Student: The target is a DUF1272 domain-containing protein: MLELRPNCECCDCDLPPDASHARICSFECTFCAACSEQKLGGLCPNCGGELLARPRRPASKLTDNPASTVRVNTPEGC

The starting nanobody, numbered sequentially along its chain, is: EVQLVESGGGLVQPGGSLRLSCAASGRTSDIFRMGWFRQAPGKGRELVASIFLDYDHTYYPDSVEGRFTISRDNAKRMVYLQMNSLRAEDTAVYYCAAKEPYEYKPGFDYWGQGTQVTVSS

Folding the sequences together gives this model.
Amino acid sequence: MLELRPNCECCDCDLPPDASHARICSFECTFCAACSEQKLGGLCPNCGGELLARPRRPASKLTDNPASTVRVNTPEGC
Amino acid sequence: EVQLVESGGGLVQPGGSLRLSCAASGRTSDIFRMGWFRQAPGKGRELVASIFLDYDHTYYPDSVEGRFTISRDNAKRMVYLQMNSLRAEDTAVYYCAAKEPYEYKPGFDYWGQGTQVTVSS
């Protein structure tokens, strides 16, 4: 199941499951659009793959399929 | 296994310029990203430049934007940091760092020993 991580790894800003500005790589490392564009040039700093818009989970499905609560913040990795 | 060796550090007057070099050796074919960090006495290590090698995307924090330039020479396995308009606050040990792709592993994987840059009036 696609993991909806709660924050940007670069700047630690919140990325709730309905955020339109979350970006992910194919391994689901998660960044905000601002960091993706400005710091990373659209590439994941961990795997080197592309960063694309994260699909939003429909609100009716969140109760039984909740977002992740595990935060990752690694500003030196950005 | 990758080894990084920095060179080019030294003493320079405020307003001066210095060019750091980072030589990479070993299994460098998987390196996709490199960066320069600095650490002043009593402070944490901070990124001052990074580059994605395949796309030449560069990033600089505000503290050095417009003064520092990262560049590379793939044929010689070299990465450079051109530092212009140097200030006393740029005094630090400068480290070269390199990243291999991992599915989930934040942070740079390889680090050099560092080269001292001293800016004094």
């Amino acid at each position: 199941m696609l993991e909806l991580r709660p924050n940007c790894e670069c700047c630690d800003c919140d990325l709730p499951p309905d955020a339109s500005h979350a970006r992910i790589c194919s391994f689901e490392c998660t960044f905000c659009a601002a960091c993706s564009e400005q710091k990373l040039g659209g590439l994941c700093p961990n795997c080197g793959g592309e960063l694309l818009a994260r699909p939003r989970r429909p609100a009716s499905k969140l109760t039984d399929n909740p977002a992740s609560t595990v935060r990752v913040n690694t500003p030196e990795g950005c | 296994e990758v080894q990084l060796v920095e060179s080019g550090g030294g003493l320079v007057q405020p307003g001066g310029s210095l060019r750091l070099s980072c030589a990479a050796s070993g299994r460098t074919s998987d390196i996709f990203r490199m960066g320069w960090f600095r650490q002043a006495p009593g402070k944490g290590r901070e990124l001052v430049a990074s580059i994605f090698l395949d796309y030449d995307h560069t990033y600089y924090p505000d503290s050095v934007e417009g003064r520092f330039t990262i560049s590379r020479d793939n044929a010689k396995r070299m990465v450079y940091l051109q530092m212009n308009s140097l200030r006393a606050e740029d005094t630090a040990v400068y480290y070269c760092a390199a990243k291999e792709p991992y599915e989930y592993k934040p942070g740079f994987d390889y680090w050099g020993q560092g080269t001292q840059v001293t800016v004094s009036s």

Tutor: Nothing here is measured; every structure and every effect on binding is a model's prediction.

Student: In the binder, Arg33 of CDR1 rests on target Pro45 and hydrogen-bonds to the backbone of Gly77 and Cys78, while Glu103 of CDR3 touches target Phe27. Is the binder improved by Arg33Trp/Glu103Tyr?

Tutor: It appears not; predicted binding worsens sharply, and no reliable bound arrangement emerges. Tryptophan may be unable to reproduce arginine's hydrogen bonds, but either swap could be responsible.

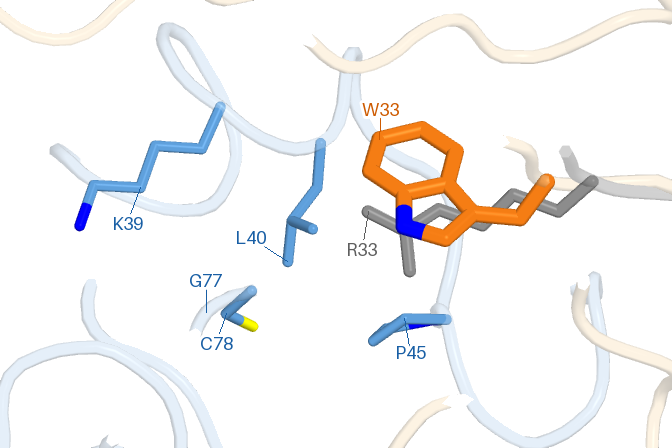
Arg33Trp near target Pro45, Gly77 and Cys78, with the old side chain gray, the new one orange and target residues blue. In every panel, a dashed line is a polar contact in that particular model; the discussion ignores those that don't recur across predictions.

Student: In CDR2, Phe52 covers target Leu40, Leu43, Cys44 and Pro45. His57 touches target Leu40 and Gly41 and hydrogen-bonds to the backbone of Lys39 and Gly41. Is Phe52Val/His57Leu predicted to improve on the reference, our best design so far?

Tutor: No, it is a large step backward, with no dependable placement on the target. Valine probably covers too little of that hydrophobic patch, though histidine's hydrogen bonds go too.

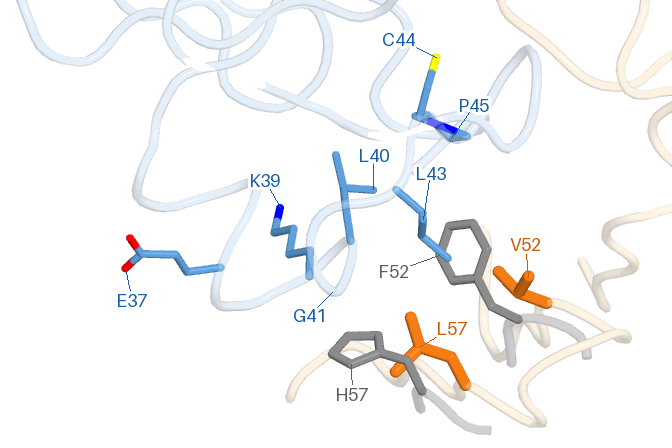
Phe52Val/His57Leu with target Leu40, Gly41, Leu43 and Pro45.

Student: Pro106 in CDR3 lies against target Thr74. If Pro106Val were built, would it beat the reference?

Tutor: Probably not; it is expected to fall short, and its docking is uncertain. Proline's ring restricts the backbone, so it may help hold the loop in shape.

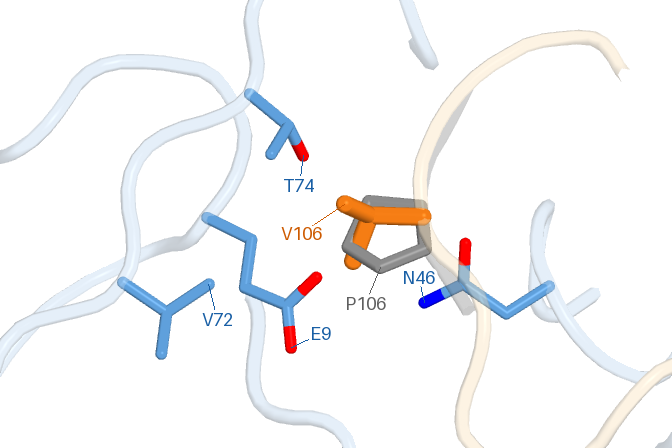
Pro106Val near target Val72 and Thr74.

Student: His57 meets target Lys39 through Gly41, and Tyr102 in CDR3 shares a backbone-to-backbone hydrogen bond with target Asn46. Does His57Val/Tyr102Pro improve the binder?

Tutor: It appears not; modelled binding is far worse, without a trustworthy complex. Proline lacks an amide hydrogen and could distort CDR3, but its effect cannot be separated from valine's.

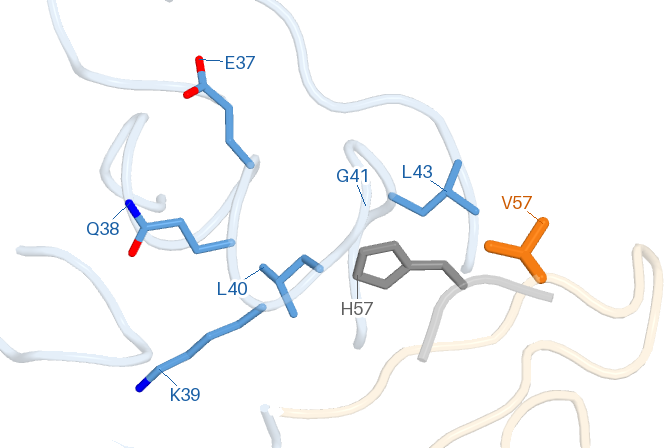
His57Val beside target Lys39, Leu40 and Gly41.

Student: Gly107 in CDR3 only grazes target Asn46, Thr74 and Gly77. Is Gly107Asp a predicted improvement?

Tutor: No, a major setback, and the binder finds no convincing position. An added negative charge may sit badly near target Glu76.

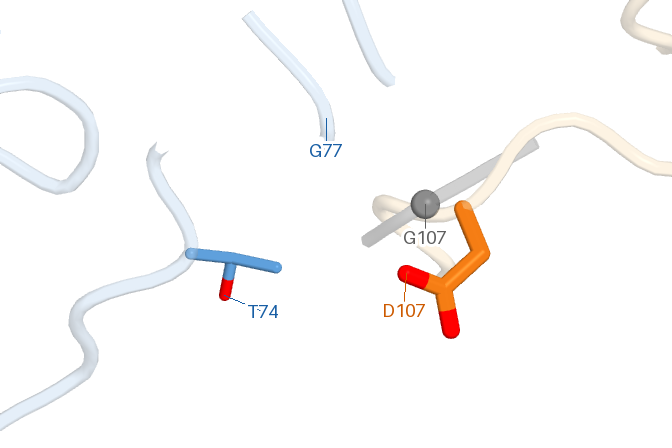
Gly107Asp near target Thr74 and Gly77.

Student: Would Gly107Met, putting an uncharged side chain at that same lightly touching position, beat the reference?

Tutor: Probably not; it is predicted to fall far short, again with no settled arrangement. Negative charge therefore cannot explain both results, and the contacts leave the cause open.

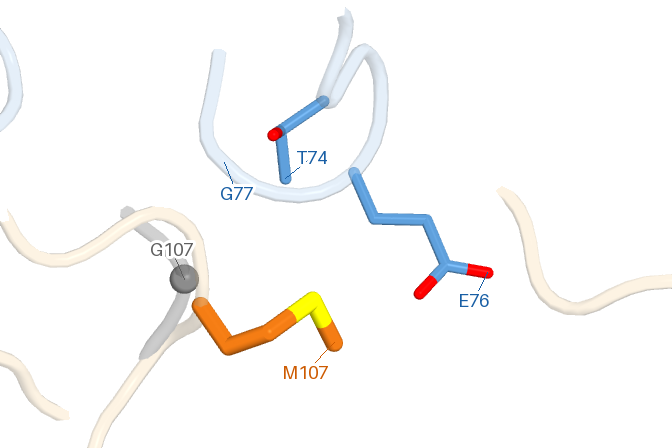
Gly107Met with target Thr74, Glu76 and Gly77.

Student: Also in CDR3, Glu100 brushes target Asn46, and Tyr104 hardly reaches target Arg5. Is the binder improved by Glu100Ser/Tyr104Ile?

Tutor: It appears so; predicted binding improves, and the pair enters the reference. Ser100 still just brushes Asn46, but Ile104 settles against target Phe27 and Cys47. Binder Tyr102 loses its backbone bond, and Glu103 leaves Phe27. Isoleucine plausibly suits that nonpolar surface, although neither swap is tested alone.

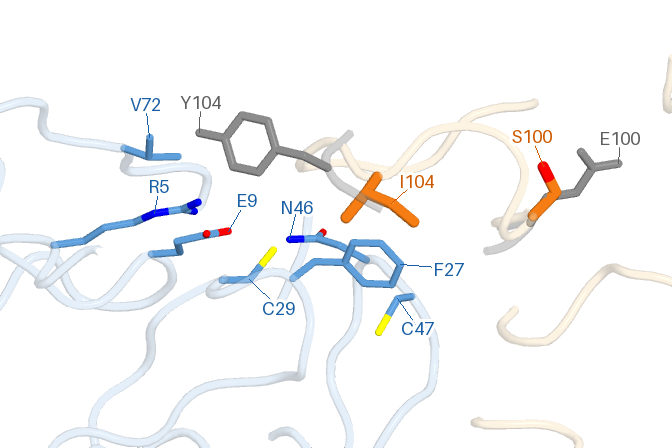
Glu100Ser/Tyr104Ile with target Phe27, Asn46 and Cys47.

Student: His57 now touches target Leu40 and Gly41, hydrogen-bonding to the latter's backbone. Is His57Phe predicted to do better?

Tutor: Yes, an improvement, and it is carried forward. Phe57 lies across target Lys39, Leu40 and Gly41. The hydrogen bond disappears, as does the salt bridge from binder framework Arg45 to target Glu76. Nonpolar contact seems more useful at position 57 than hydrogen bonding.

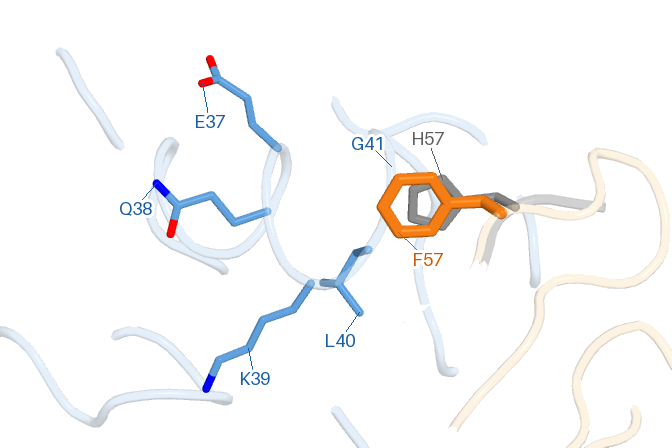
His57Phe against target Lys39, Leu40 and Gly41.

Student: Phe52 covers target Leu40, Leu43, Cys44 and Pro45, and Phe108 in CDR3 touches target Gly77. Would Phe52Tyr/Phe108Ser beat the reference?

Tutor: Probably not; it is expected to trail badly. Tyr52 keeps Leu40 and Leu43 and hydrogen-bonds to the Leu43 backbone, but loses Cys44 and Pro45. Ser108 makes no lasting contact. Lost packing at either position could outweigh the new bond.

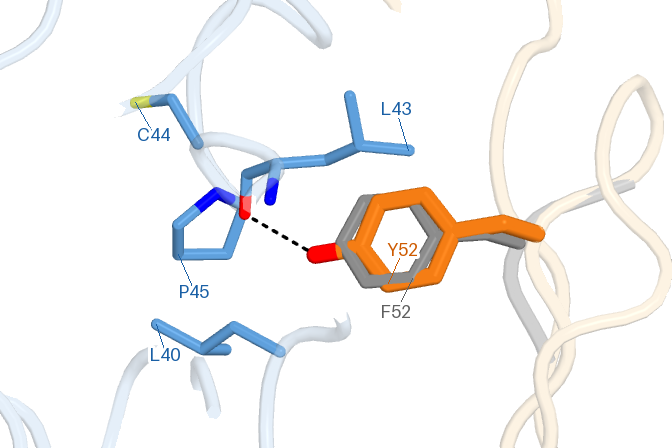
Phe52Tyr with target Leu40, Leu43, Cys44 and Pro45.

Student: Arg33 rests on target Pro45 and bonds to the backbone of Gly77 and Cys78. Does Arg33Lys improve the binder?

Tutor: It appears not; predicted binding weakens. Lys33 retains only the Cys78 bond, although binder Tyr55 gains one to the backbone of target Gly41. Since the charge is unchanged, arginine's broad, flat tip, with several hydrogen-bond donors, probably matters.

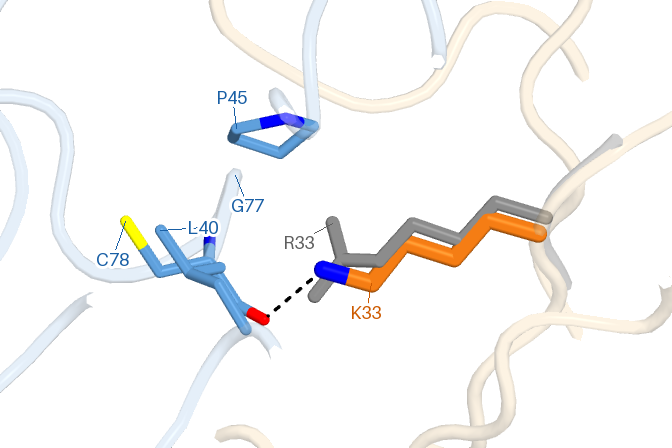
Arg33Lys near target Pro45, Gly77 and Cys78.

Student: Tyr59 in CDR2 leans on target Lys39, while Gly107 skims target Asn46, Thr74 and Gly77. Is Tyr59Trp/Gly107Arg a predicted improvement?

Tutor: Yes, and both swaps join the reference. Trp59 stays on Lys39, and Arg107 lightly touches target Asn46, Glu76 and Gly77. Binder Arg45 gains packing on Glu76, and Phe57 reaches target Gln38. A wider ring may cover lysine better, or a positive charge may suit nearby Glu76; the credit cannot be assigned. Evidently position 107 need not be glycine.

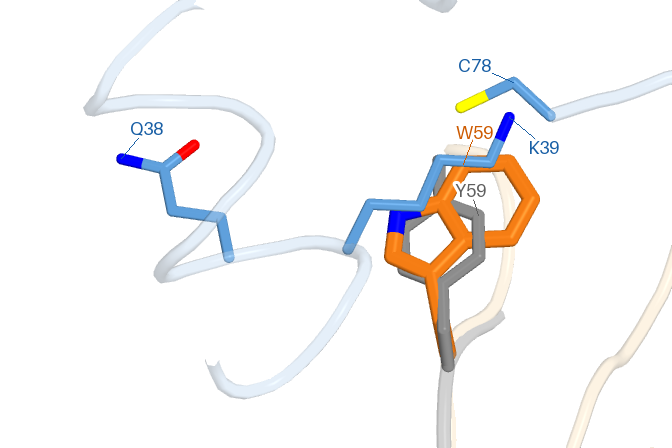
Tyr59Trp near target Gln38 and Lys39.

Student: Phe32 in CDR1 spans target Pro45, Asn46, Cys47 and Gly48, and Phe57 spans target Gln38 through Gly41. Would Phe32Met/Phe57Gln beat the reference?

Tutor: Probably not; it is predicted to be much poorer, with no credible docking. Two rings give way to flexible side chains, which may loosen both patches.

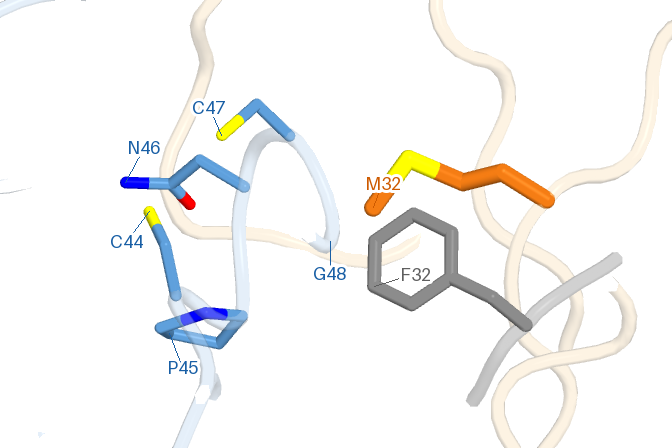
Phe32Met beside target Pro45 through Gly48.

Student: Phe32 and Phe52 both touch target Pro45, covering the loop on either side of it. Is the binder improved by Phe32Lys/Phe52Tyr?

Tutor: It appears not; modelled binding drops steeply, and the complex is unresolved. Adding a charge and a hydroxyl to this largely nonpolar contact could be costly, though their shares are unknown.

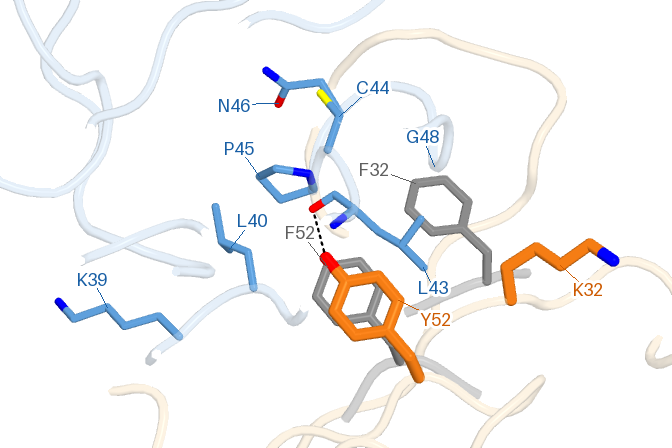
Phe32Lys/Phe52Tyr with target Leu43, Pro45 and Asn46.

Student: Phe32 lies along target Pro45 through Gly48, and Lys105 in CDR3 just reaches target Asn46. Is Phe32Tyr/Lys105Ser predicted to be better?

Tutor: No, a big step backward. Tyr32 hydrogen-bonds to the backbone of Pro45, Asn46 and Cys47, but packs only against Cys47 and Gly48. Ser105 grazes Pro45 and Asn46. Binder Arg33 loses its packing on Pro45, and framework Phe37 and Arg45 lose theirs on target Glu76. The hydroxyl may shift the binder, though serine could contribute.

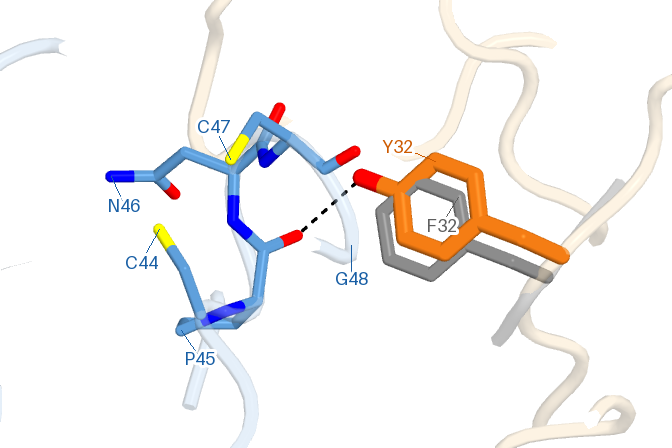
Phe32Tyr along target Pro45 through Gly48.

Student: Phe57 covers target Gln38 through Gly41. If Phe57Val were built, would it beat the reference?

Tutor: Probably not; they are predicted to be about even, so phenylalanine stays. Val57 makes only faint contact with target Lys39, Leu40, Gly41 and Leu43. The contacts don't explain the tie, but it suggests that a small nonpolar residue can suffice here.

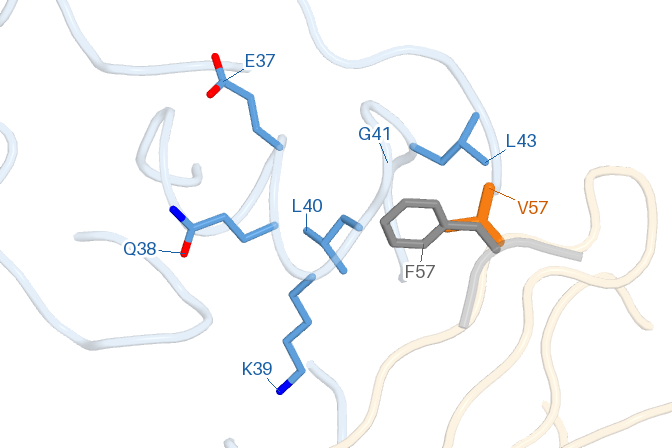
Phe57Val near target Lys39, Leu40, Gly41 and Leu43.

Student: Does Phe32Asn, replacing the ring on target Pro45 through Gly48, improve the binder?

Tutor: It appears not; predicted binding is much weaker. Asn32 scarcely touches Cys47 and Gly48. Binder Lys99 picks up contact with Pro45, and Pro101 with Cys47, without making up the loss. This lone swap suggests that the loop needs the broad nonpolar face that Phe32 supplies.

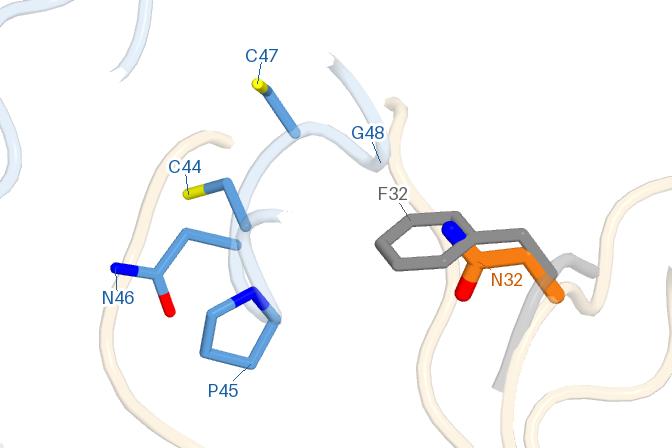
Phe32Asn beside target Cys47 and Gly48.

Student: Phe52 sits on target Leu40, Leu43, Cys44 and Pro45, and Pro106 now touches target Val72 and Thr74. Is Phe52Trp/Pro106Lys a predicted improvement?

Tutor: No, a severe decline. Trp52 keeps the other three contacts but meets Leu40 through a backbone hydrogen bond, while Lys106 only brushes target Pro45 and Asn46. Binder Arg107 gains a salt bridge to target Glu9, packing on Pro45 and a hydrogen bond to Asn46. However, binder Phe32 loses packing on Asn46, Arg45 on Glu76, and Phe57 on Gln38. The bulkier ring or a rearranged CDR3 may disturb the fit.

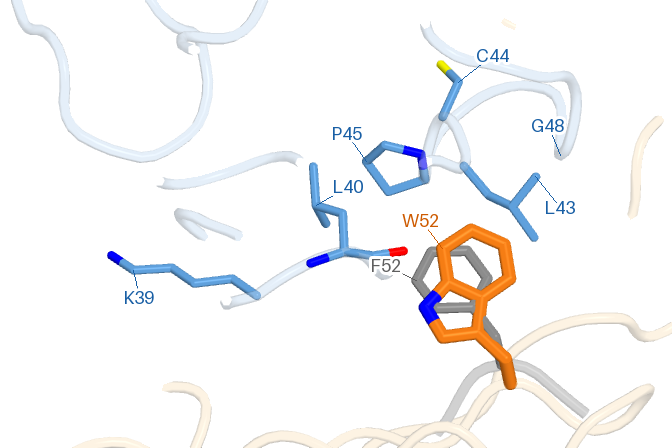
Phe52Trp with target Leu40, Leu43, Cys44 and Pro45.

Student: In CDR2, Tyr55 rests on target Leu43 and Trp59 on target Lys39. Would Tyr55Asn/Trp59Tyr beat the reference?

Tutor: Probably not; it is expected to fall short. Asn55 merely skims target Gly41 and Leu43, while Tyr59 still holds Lys39. Binder Phe37 and Arg45 lose packing on target Glu76, and Pro106 leaves Val72. Uncovering Leu43 is a plausible cause, but the smaller ring at position 59 may also matter.

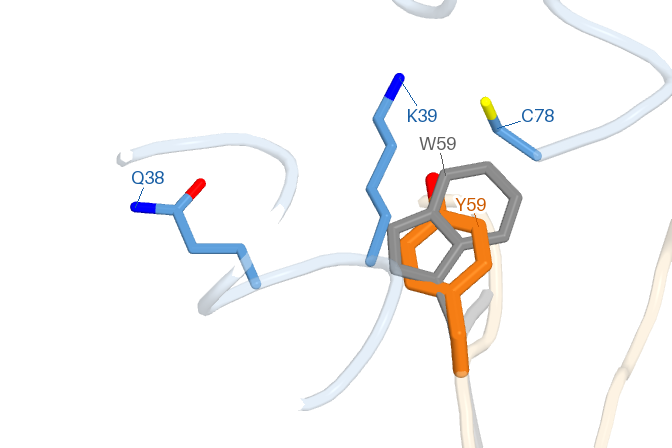
Trp59Tyr near target Gln38 and Lys39.

Student: Which design is best overall?

Tutor: The one carrying His57Phe/Tyr59Trp/Glu100Ser/Tyr104Ile/Gly107Arg. It is predicted to bind far better than the start, with a confidently modelled interface: EVQLVESGGGLVQPGGSLRLSCAASGRTSDIFRMGWFRQAPGKGRELVASIFLDYDFTWYPDSVEGRFTISRDNAKRMVYLQMNSLRAEDTAVYYCAAKSPYEIKPRFDYWGQGTQVTVSS

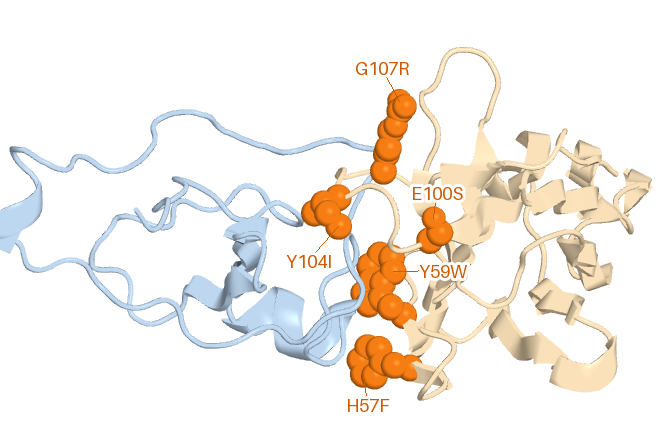
The whole final complex, with the target pale blue, the binder pale orange and side chains that differ from the start as orange spheres.

Student: What does this target want from a binder?

Tutor: The predictions favor nonpolar cover for target Leu40 through Gly48, supplied chiefly by binder Phe32 and Phe52, with Tyr55 on Leu43. The evidence is firmest for Phe32, since position 52 only changes alongside other swaps. They favor arginine at 33, reaching the target's terminal backbone, and proline at 106, beside target Val72 and Thr74. Position 57 suits a nonpolar residue, either phenylalanine or valine. Ile104 on target Phe27 and Cys47, and Trp59 on target Lys39, belong to favorable pairs with Ser100 and Arg107 respectively. Binder framework residues Phe37, Arg45 and Trp111 meet target Glu76, with Arg45 forming a salt bridge in the final model.

The predictions argue against aspartate or methionine at 107, against lysine at 33, and against trading the packing of Phe32 or Phe52 for extra hydrogen bonds.